The target is the hemerythrin HHE cation binding region from Rhodocyclales.

Target sequence: MRIRWSSDLETGIRAIDLQHEELIGMLNELDAAYSGGCEQFVLDSVLQRLGAYAEFHFGTEESLMATLPRSEQHAEEHLRQHRGFIEQLSRMRAASSQDAPQTMGILIDFLNEWLYEHILKSDRNLGALLNQKTANSRTQKM

Starting binder sequence: MSELLRIFVQVFVDNGLDLEREEARAKTRAKAAEFGYSDAEVDAGFEDEFDMRDRFFDRFREKLTEEEIEDFKRLFQ

Structure prediction before any mutation:
Amino acid sequence: MRIRWSSDLETGIRAIDLQHEELIGMLNELDAAYSGGCEQFVLDSVLQRLGAYAEFHFGTEESLMATLPRSEQHAEEHLRQHRGFIEQLSRMRAASSQDAPQTMGILIDFLNEWLYEHILKSDRNLGALLNQKTANSRTQKM
Amino acid sequence: MSELLRIFVQVFVDNGLDLEREEARAKTRAKAAEFGYSDAEVDAGFEDEFDMRDRFFDRFREKLTEEEIEDFKRLFQ
């Protein structure tokens, strides 16, 4: 499955939504380069940028999660998902550098599936919690 | 190098994406020293890798209104 940006993916946190658009754009760039038969070093360059941006994006979300009550169990699961993604991406990049282009196709499929599910489930839930925090603050000030 | 990038990102995000370049460098130096990195190692990152990341942050300020940026910064309070 290839992700296309749509309002269905919106978390309601504008900066997070913009970061998701950038990640999806980088993933589509990688897929287009792979389908177009680009050399491995081109694919590796796009992957490196995507990985660095993912770390930036996860850092943003993790800092926001730290502003929420620690009793929420899904915050721990969300952090595990971020760490698991970075570890899996690192393993698959190393394998792709050693192996033929079919390993890159598997990596792109992983990225599409993981990112789509993560946004729809974990990131949108984070967005809802953050929006509720903002609404509660306005109510208490009144 | 990815650890230094992670440290830089955390410094920048902790300050609401609203640091000037030299302040970001100074705060990153201070934090990175806790992990054993020299100022020279941090400075090299800012000249090569972190500069690209800074330009990404500048592009976000181009795409977000001032109200949206202030709303985002409020989430960290």

Every structure and effect described here comes from computational prediction, not from measurement.

If the starting binder undergoes Arg53Lys and Leu75Ser, its complex with the target is predicted to form far less readily. Binder Arg53 only grazes target Ala52, whereas Leu75, on helix 4, rests against target Ile13 and Leu64 and makes a backbone hydrogen bond to Lys133. Serine probably forfeits that nonpolar packing, but the mutant cannot be placed reliably, and the two replacements are not separated. The starting binder remains the working design.

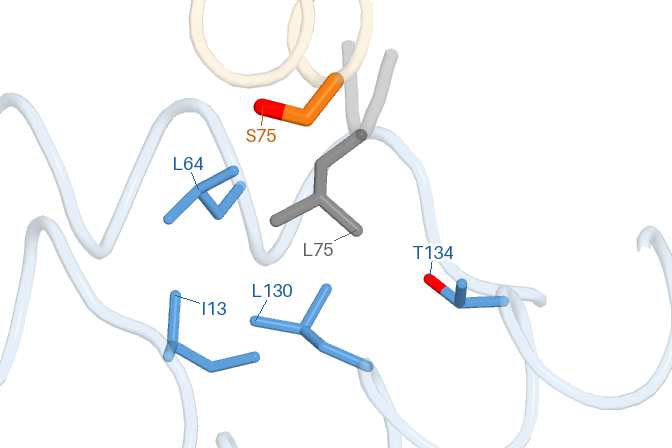
Leu75Ser, with the old side chain gray, the new one orange, and target Ile13, Leu64, Leu130 and Thr134 blue. The close-ups each come from a single predicted structure, whose polar contacts are dashed; the text counts only contacts that most of the models share.

With the working design as the baseline, Met52Tyr leaves predicted affinity about level. This helix 3 position trades target Arg49 for Ala52, suggesting that either side chain can find a partner. Elsewhere, binder Leu75 loses target Ile13, and binder Arg6 approaches the like charge of target Arg83. Methionine stays.

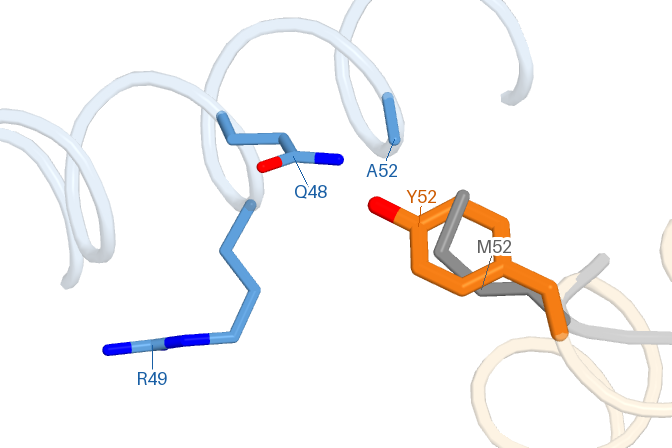
Met52Tyr near target Gln48, Arg49 and Ala52, with the old binder laid onto the new pose.

If Leu75Val goes ahead, the working design is expected to remain by far the better binder. No dependable arrangement emerges for the mutant. Valine is nonpolar but shorter and branched nearer the backbone, so it may fail to reach target Ile13 and Leu64, or suit the helix less well.

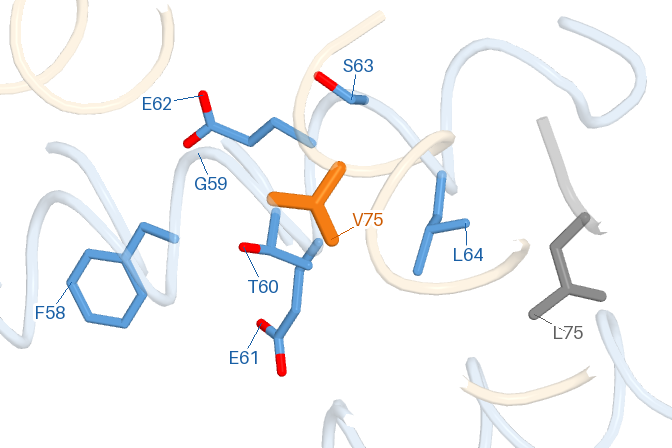
Leu75Val laid onto the earlier pose, beside target residues Phe58 through Leu64.

Leu75Gln is strongly unfavorable for predicted binding and is set aside. Glutamine has ample reach but would bring a polar amide to a nonpolar patch, and the binder's placement is again uncertain. Taken with valine, this suggests that the site needs both the shape and the hydrophobicity of leucine.

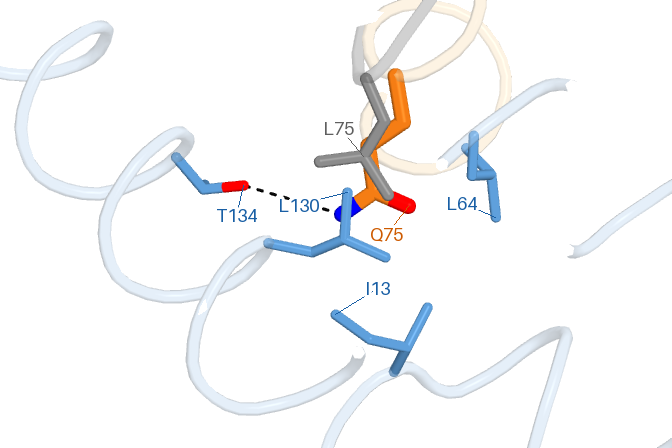
Leu75Gln with target Ile13, Leu64, Leu130 and Thr134.

The next replacement is Phe60Ile, on helix 3, and the modelled hold on the target is neither tighter nor looser. Isoleucine keeps the contact with target Leu18 and adds Gln19, so an aromatic ring seems unnecessary. Binder Arg6 gains a salt bridge to target Glu62 and binder Phe76 meets target Thr67, while binder Leu17 leaves target Phe56. The mutant is not adopted.

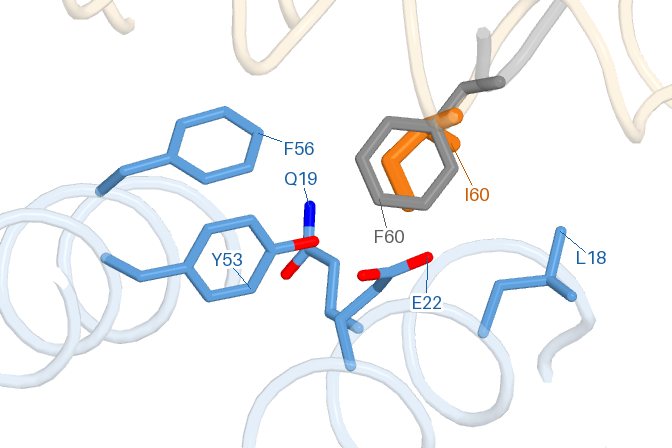
Phe60Ile among target Leu18, Gln19, Glu22, Tyr53 and Phe56.

If the binder undergoes Asp48Val, the complex is predicted to form far more readily. Aspartate, on helix 3, has no steady partner, whereas valine lies against target Gln48. The binder also shifts: its Arg55 forms a salt bridge with target Glu22 and touches Met26, while its Val13 and Leu17 release target Thr60 and Phe56. Valine is easier to bury than a charged carboxylate, which may permit the new seating. This mutant becomes the working design.

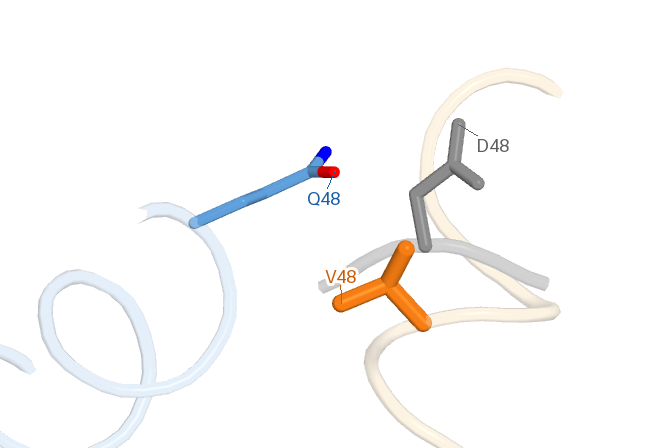
Asp48Val beside target Gln48, with the old binder laid onto the new pose.

Against that new baseline, Arg53Leu with Asp54Ser greatly raises predicted affinity. Neither original helix 3 residue holds a steady contact. Leucine now meets the ring of target Phe56, a good hydrophobic match, while serine remains unengaged. Binder Arg6 gains a hydrogen bond to target Ser63, Val48 reaches target Arg49, and Arg59 pairs with target Glu21, although some packing against target Met26 and Tyr53 is lost. The replacements are not tested separately, so they share the credit, and both are carried forward.

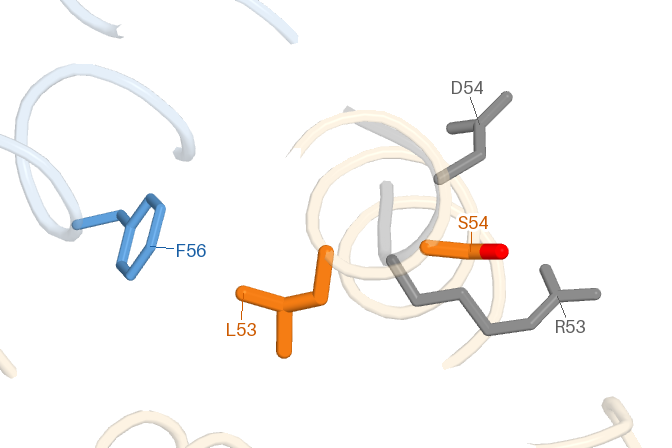
Arg53Leu and Asp54Ser with target Phe56.

If Val9Ile goes ahead, the mutant is expected to roughly match the working design. Both side chains reach from helix 1 to target Phe56, and the extra carbon finds no new partner. Valine is retained.

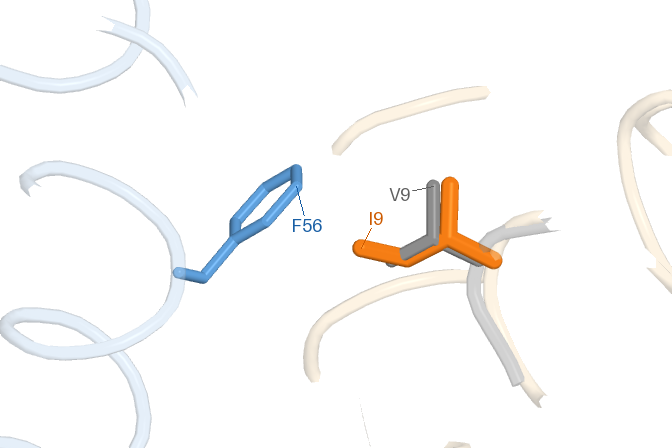
Val9Ile beside target Phe56.

Leu64Ala, in the binder's loop between helices 3 and 4, is favorable for predicted binding. Leucine leans on target Arg14, which alanine merely brushes. However, binder Phe60 and Glu68 now pack against that arginine, and binder Phe56 reaches target Ala15. The smaller side chain plausibly lets its neighbors settle closer. Alanine joins the working design.

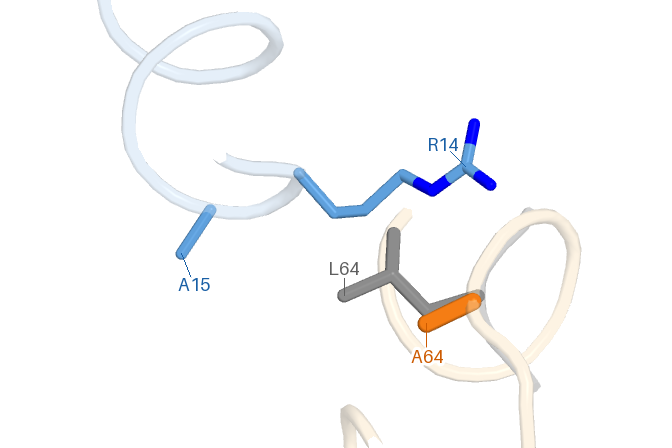
Leu64Ala with target Arg14 and Ala15.

With Met1Asn and Glu68Trp together, the modelled hold becomes far looser. Binder Met1 had covered target Phe56 and Gly59, and Glu68, on helix 4, had formed a salt bridge with target Arg14. Asparagine is a poor substitute in nonpolar packing, and tryptophan cannot supply the charge. Either loss could matter, and the mutant yields no trustworthy structure to distinguish them. Neither replacement is kept.

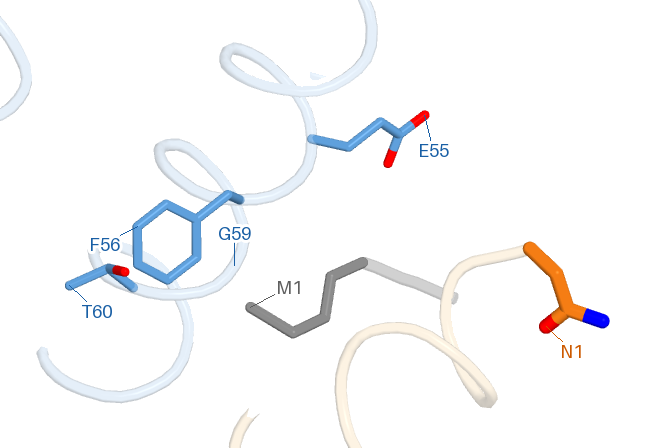
Met1Asn laid onto the earlier pose, near target Glu55, Phe56, Gly59 and Thr60.

If the binder undergoes Phe50Trp and Phe72Trp, the complex is predicted to form about as readily. Position 50 has no lasting target contact with either ring. On helix 4, Trp72 keeps target Ala15 and extends to Phe56 and Thr60, while binder Leu5 loses target Glu55. The broader contact brings no evident net benefit, and both phenylalanines stay.

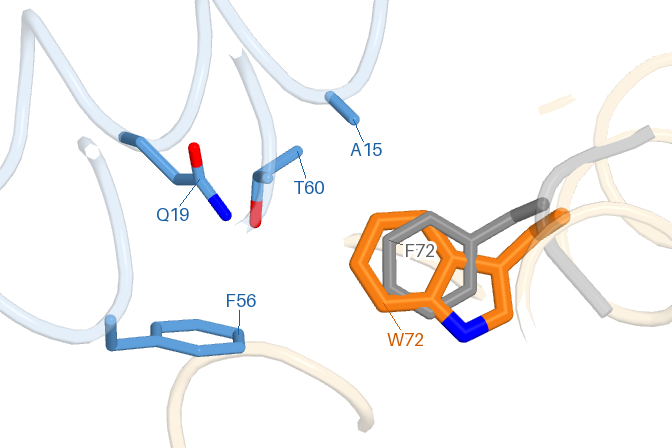
Phe72Trp among target Ala15, Gln19, Phe56 and Thr60.

Relative to the working design, Phe60Leu keeps computed affinity near baseline. Leucine retains target Ala15 and Leu18 but gives up Arg14. Its neighbors may compensate: binder Ala64 meets target Arg14, Lys63 meets target Leu18, and Arg59 hydrogen bonds to that leucine's backbone. The working design is unchanged.

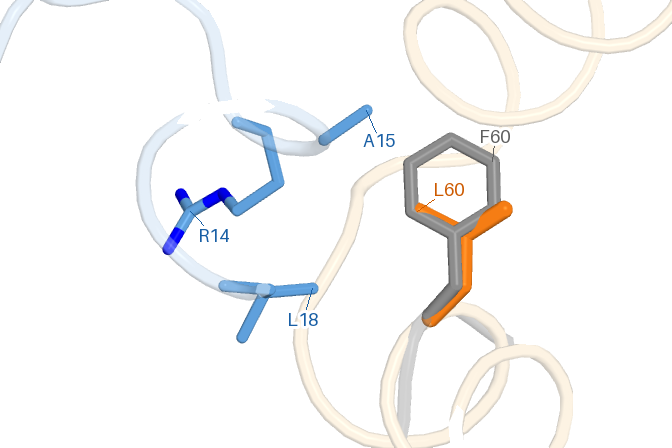
Phe60Leu with target Arg14, Ala15 and Leu18.

If Arg6Lys is made on helix 1, the mutant is expected to bind about as well as the working design. Lysine preserves the charge but loses the hydrogen bond to target Ser63. That bond apparently contributes little, perhaps because water can replace it. Arginine remains.

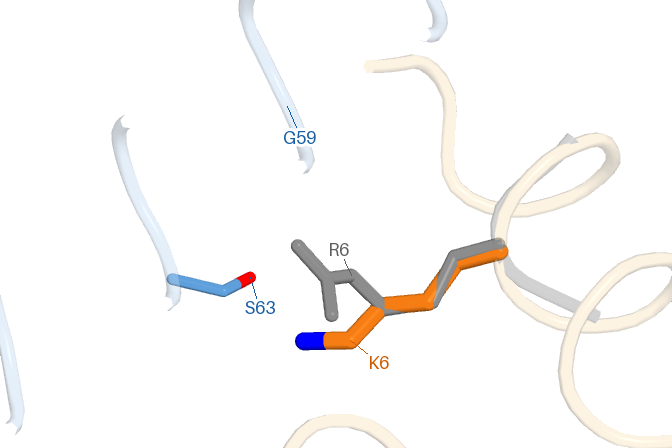
Arg6Lys near target Gly59 and Ser63.

Lys63Asn is essentially neutral for predicted binding. At the end of helix 3, lysine only skims target Arg14 and Leu18, while asparagine makes a backbone hydrogen bond with Arg14. The new bond may do no more than repay the cost of displacing water, and the replacement is not taken up.

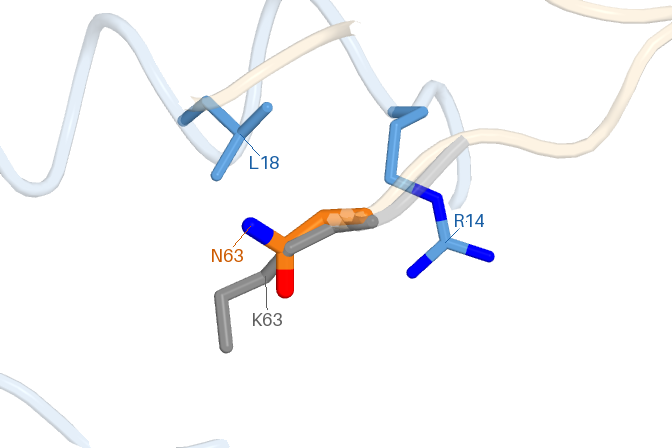
Lys63Asn beside target Arg14 and Leu18.

Pairing Met1Leu with Leu5Ser leaves the modelled hold much as it was. Binder Leu1 makes only glancing contact where methionine covered target Phe56 and Gly59, and Ser5 gives up leucine's packing on target Glu55 and Phe56. Binder Val48 also loses target Arg49. The contacts at the binder's amino terminus thus appear dispensable, though the original residues are kept.

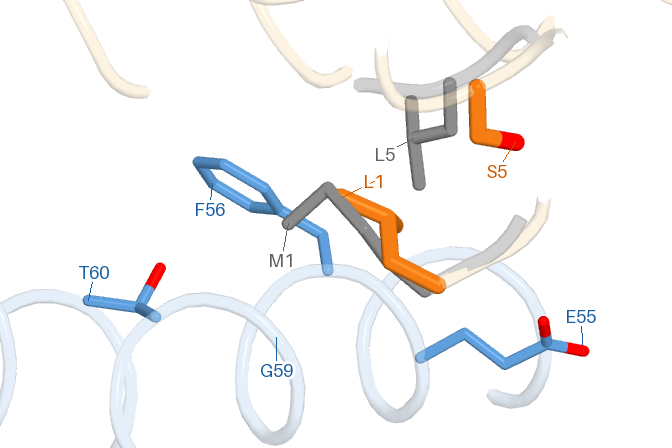
Met1Leu and Leu5Ser with target Glu55, Phe56, Gly59 and Thr60.

If the binder undergoes Arg59Met, the complex is predicted to form about as readily as before. Salt bridges from this helix 3 position to target Glu21 and Glu22 give way to faint contacts with Leu18 and Glu22, while binder Val48 regains target Gln48. Ion pairs open to water often yield little net energy, which may explain the tolerance. Arginine stays.

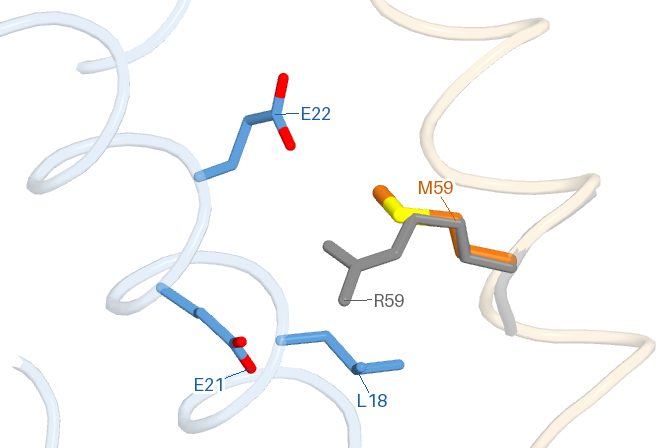
Arg59Met near target Leu18, Glu21 and Glu22.

Compared with the working design, Phe60Gly sharply lowers predicted affinity and is discarded. Glycine removes the side chain that covers target Arg14, Ala15 and Leu18, and the bound arrangement becomes uncertain. Since isoleucine and leucine are tolerated here, the likely cause is lost nonpolar bulk, a helix weakened by glycine, or both.

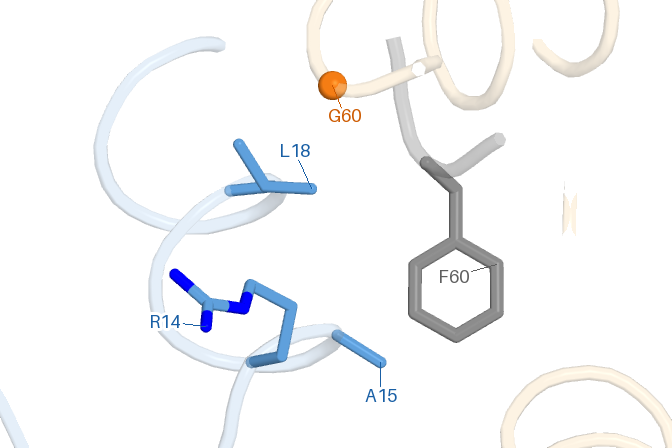
Phe60Gly laid onto the earlier pose, with target Arg14, Ala15 and Leu18.

If Glu20Pro and Phe60Leu go ahead together, the working design is expected to be roughly matched. Binder position 20 lies in a loop and has no steady target partner in either form. Leu60 again keeps target Ala15 and Leu18 while releasing Arg14, and binder Lys63, Ala64 and Phe72 pick up target Leu18, Arg14 and Phe56, respectively. The result resembles that of Phe60Leu alone, so proline seems to matter little. Neither is adopted.

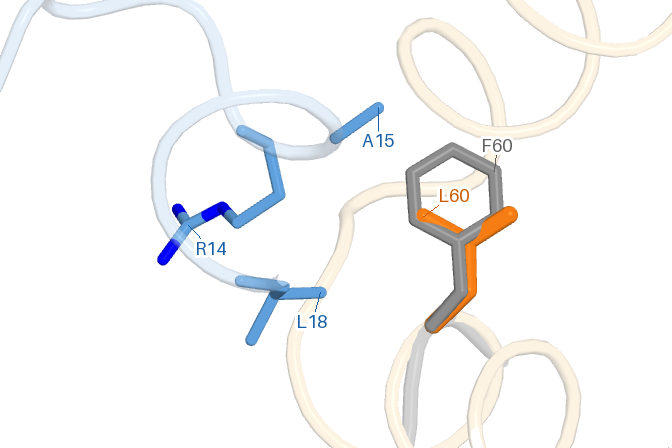
Phe60Leu beside target Arg14, Ala15 and Leu18.

The best design overall carries Asp48Val, Arg53Leu, Asp54Ser and Leu64Ala. It is predicted to bind far better than the starting binder, and its interface is modelled with confidence.

Final binder sequence: MSELLRIFVQVFVDNGLDLEREEARAKTRAKAAEFGYSDAEVDAGFEVEFDMLSRFFDRFREKATEEEIEDFKRLFQ

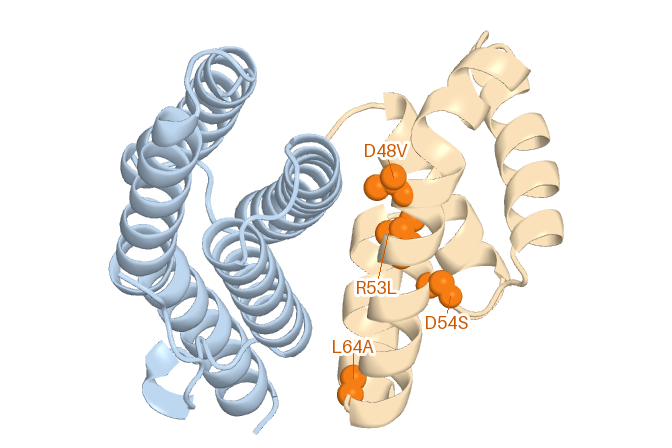
The whole final complex, with the target pale blue, the binder pale orange, and side chains that differ from the start as orange spheres.

For this target, the predictions favor well-fitted nonpolar side chains over two regions. Around target Arg14, Ala15 and Leu18, binder Phe56, Phe60 and Phe72 provide the cover. Position 60 needs hydrophobic bulk, aromatic or aliphatic, while loop position 64 does better with alanine than leucine. Along the target helix from Gln48 to Leu64, the predictions favor valine over aspartate at binder position 48, leucine at 53 in company with serine at 54, and leucine at 75, which lies against target Ser63 and Leu64 in the final complex. Binder Val9, Met52, Leu53 and Phe56 gather around the target's own Phe56.

Charged partners complete the modelled interface: binder Arg55 pairs with target Glu22, Glu67 with target Arg138, and Glu68 with target Arg14, though none is tested alone. The polar contacts at binder positions 6, 59 and 63 can change with little predicted effect. The replacements to avoid are a shorter or polar residue at 75, glycine at 60, and the combination of Met1Asn with Glu68Trp.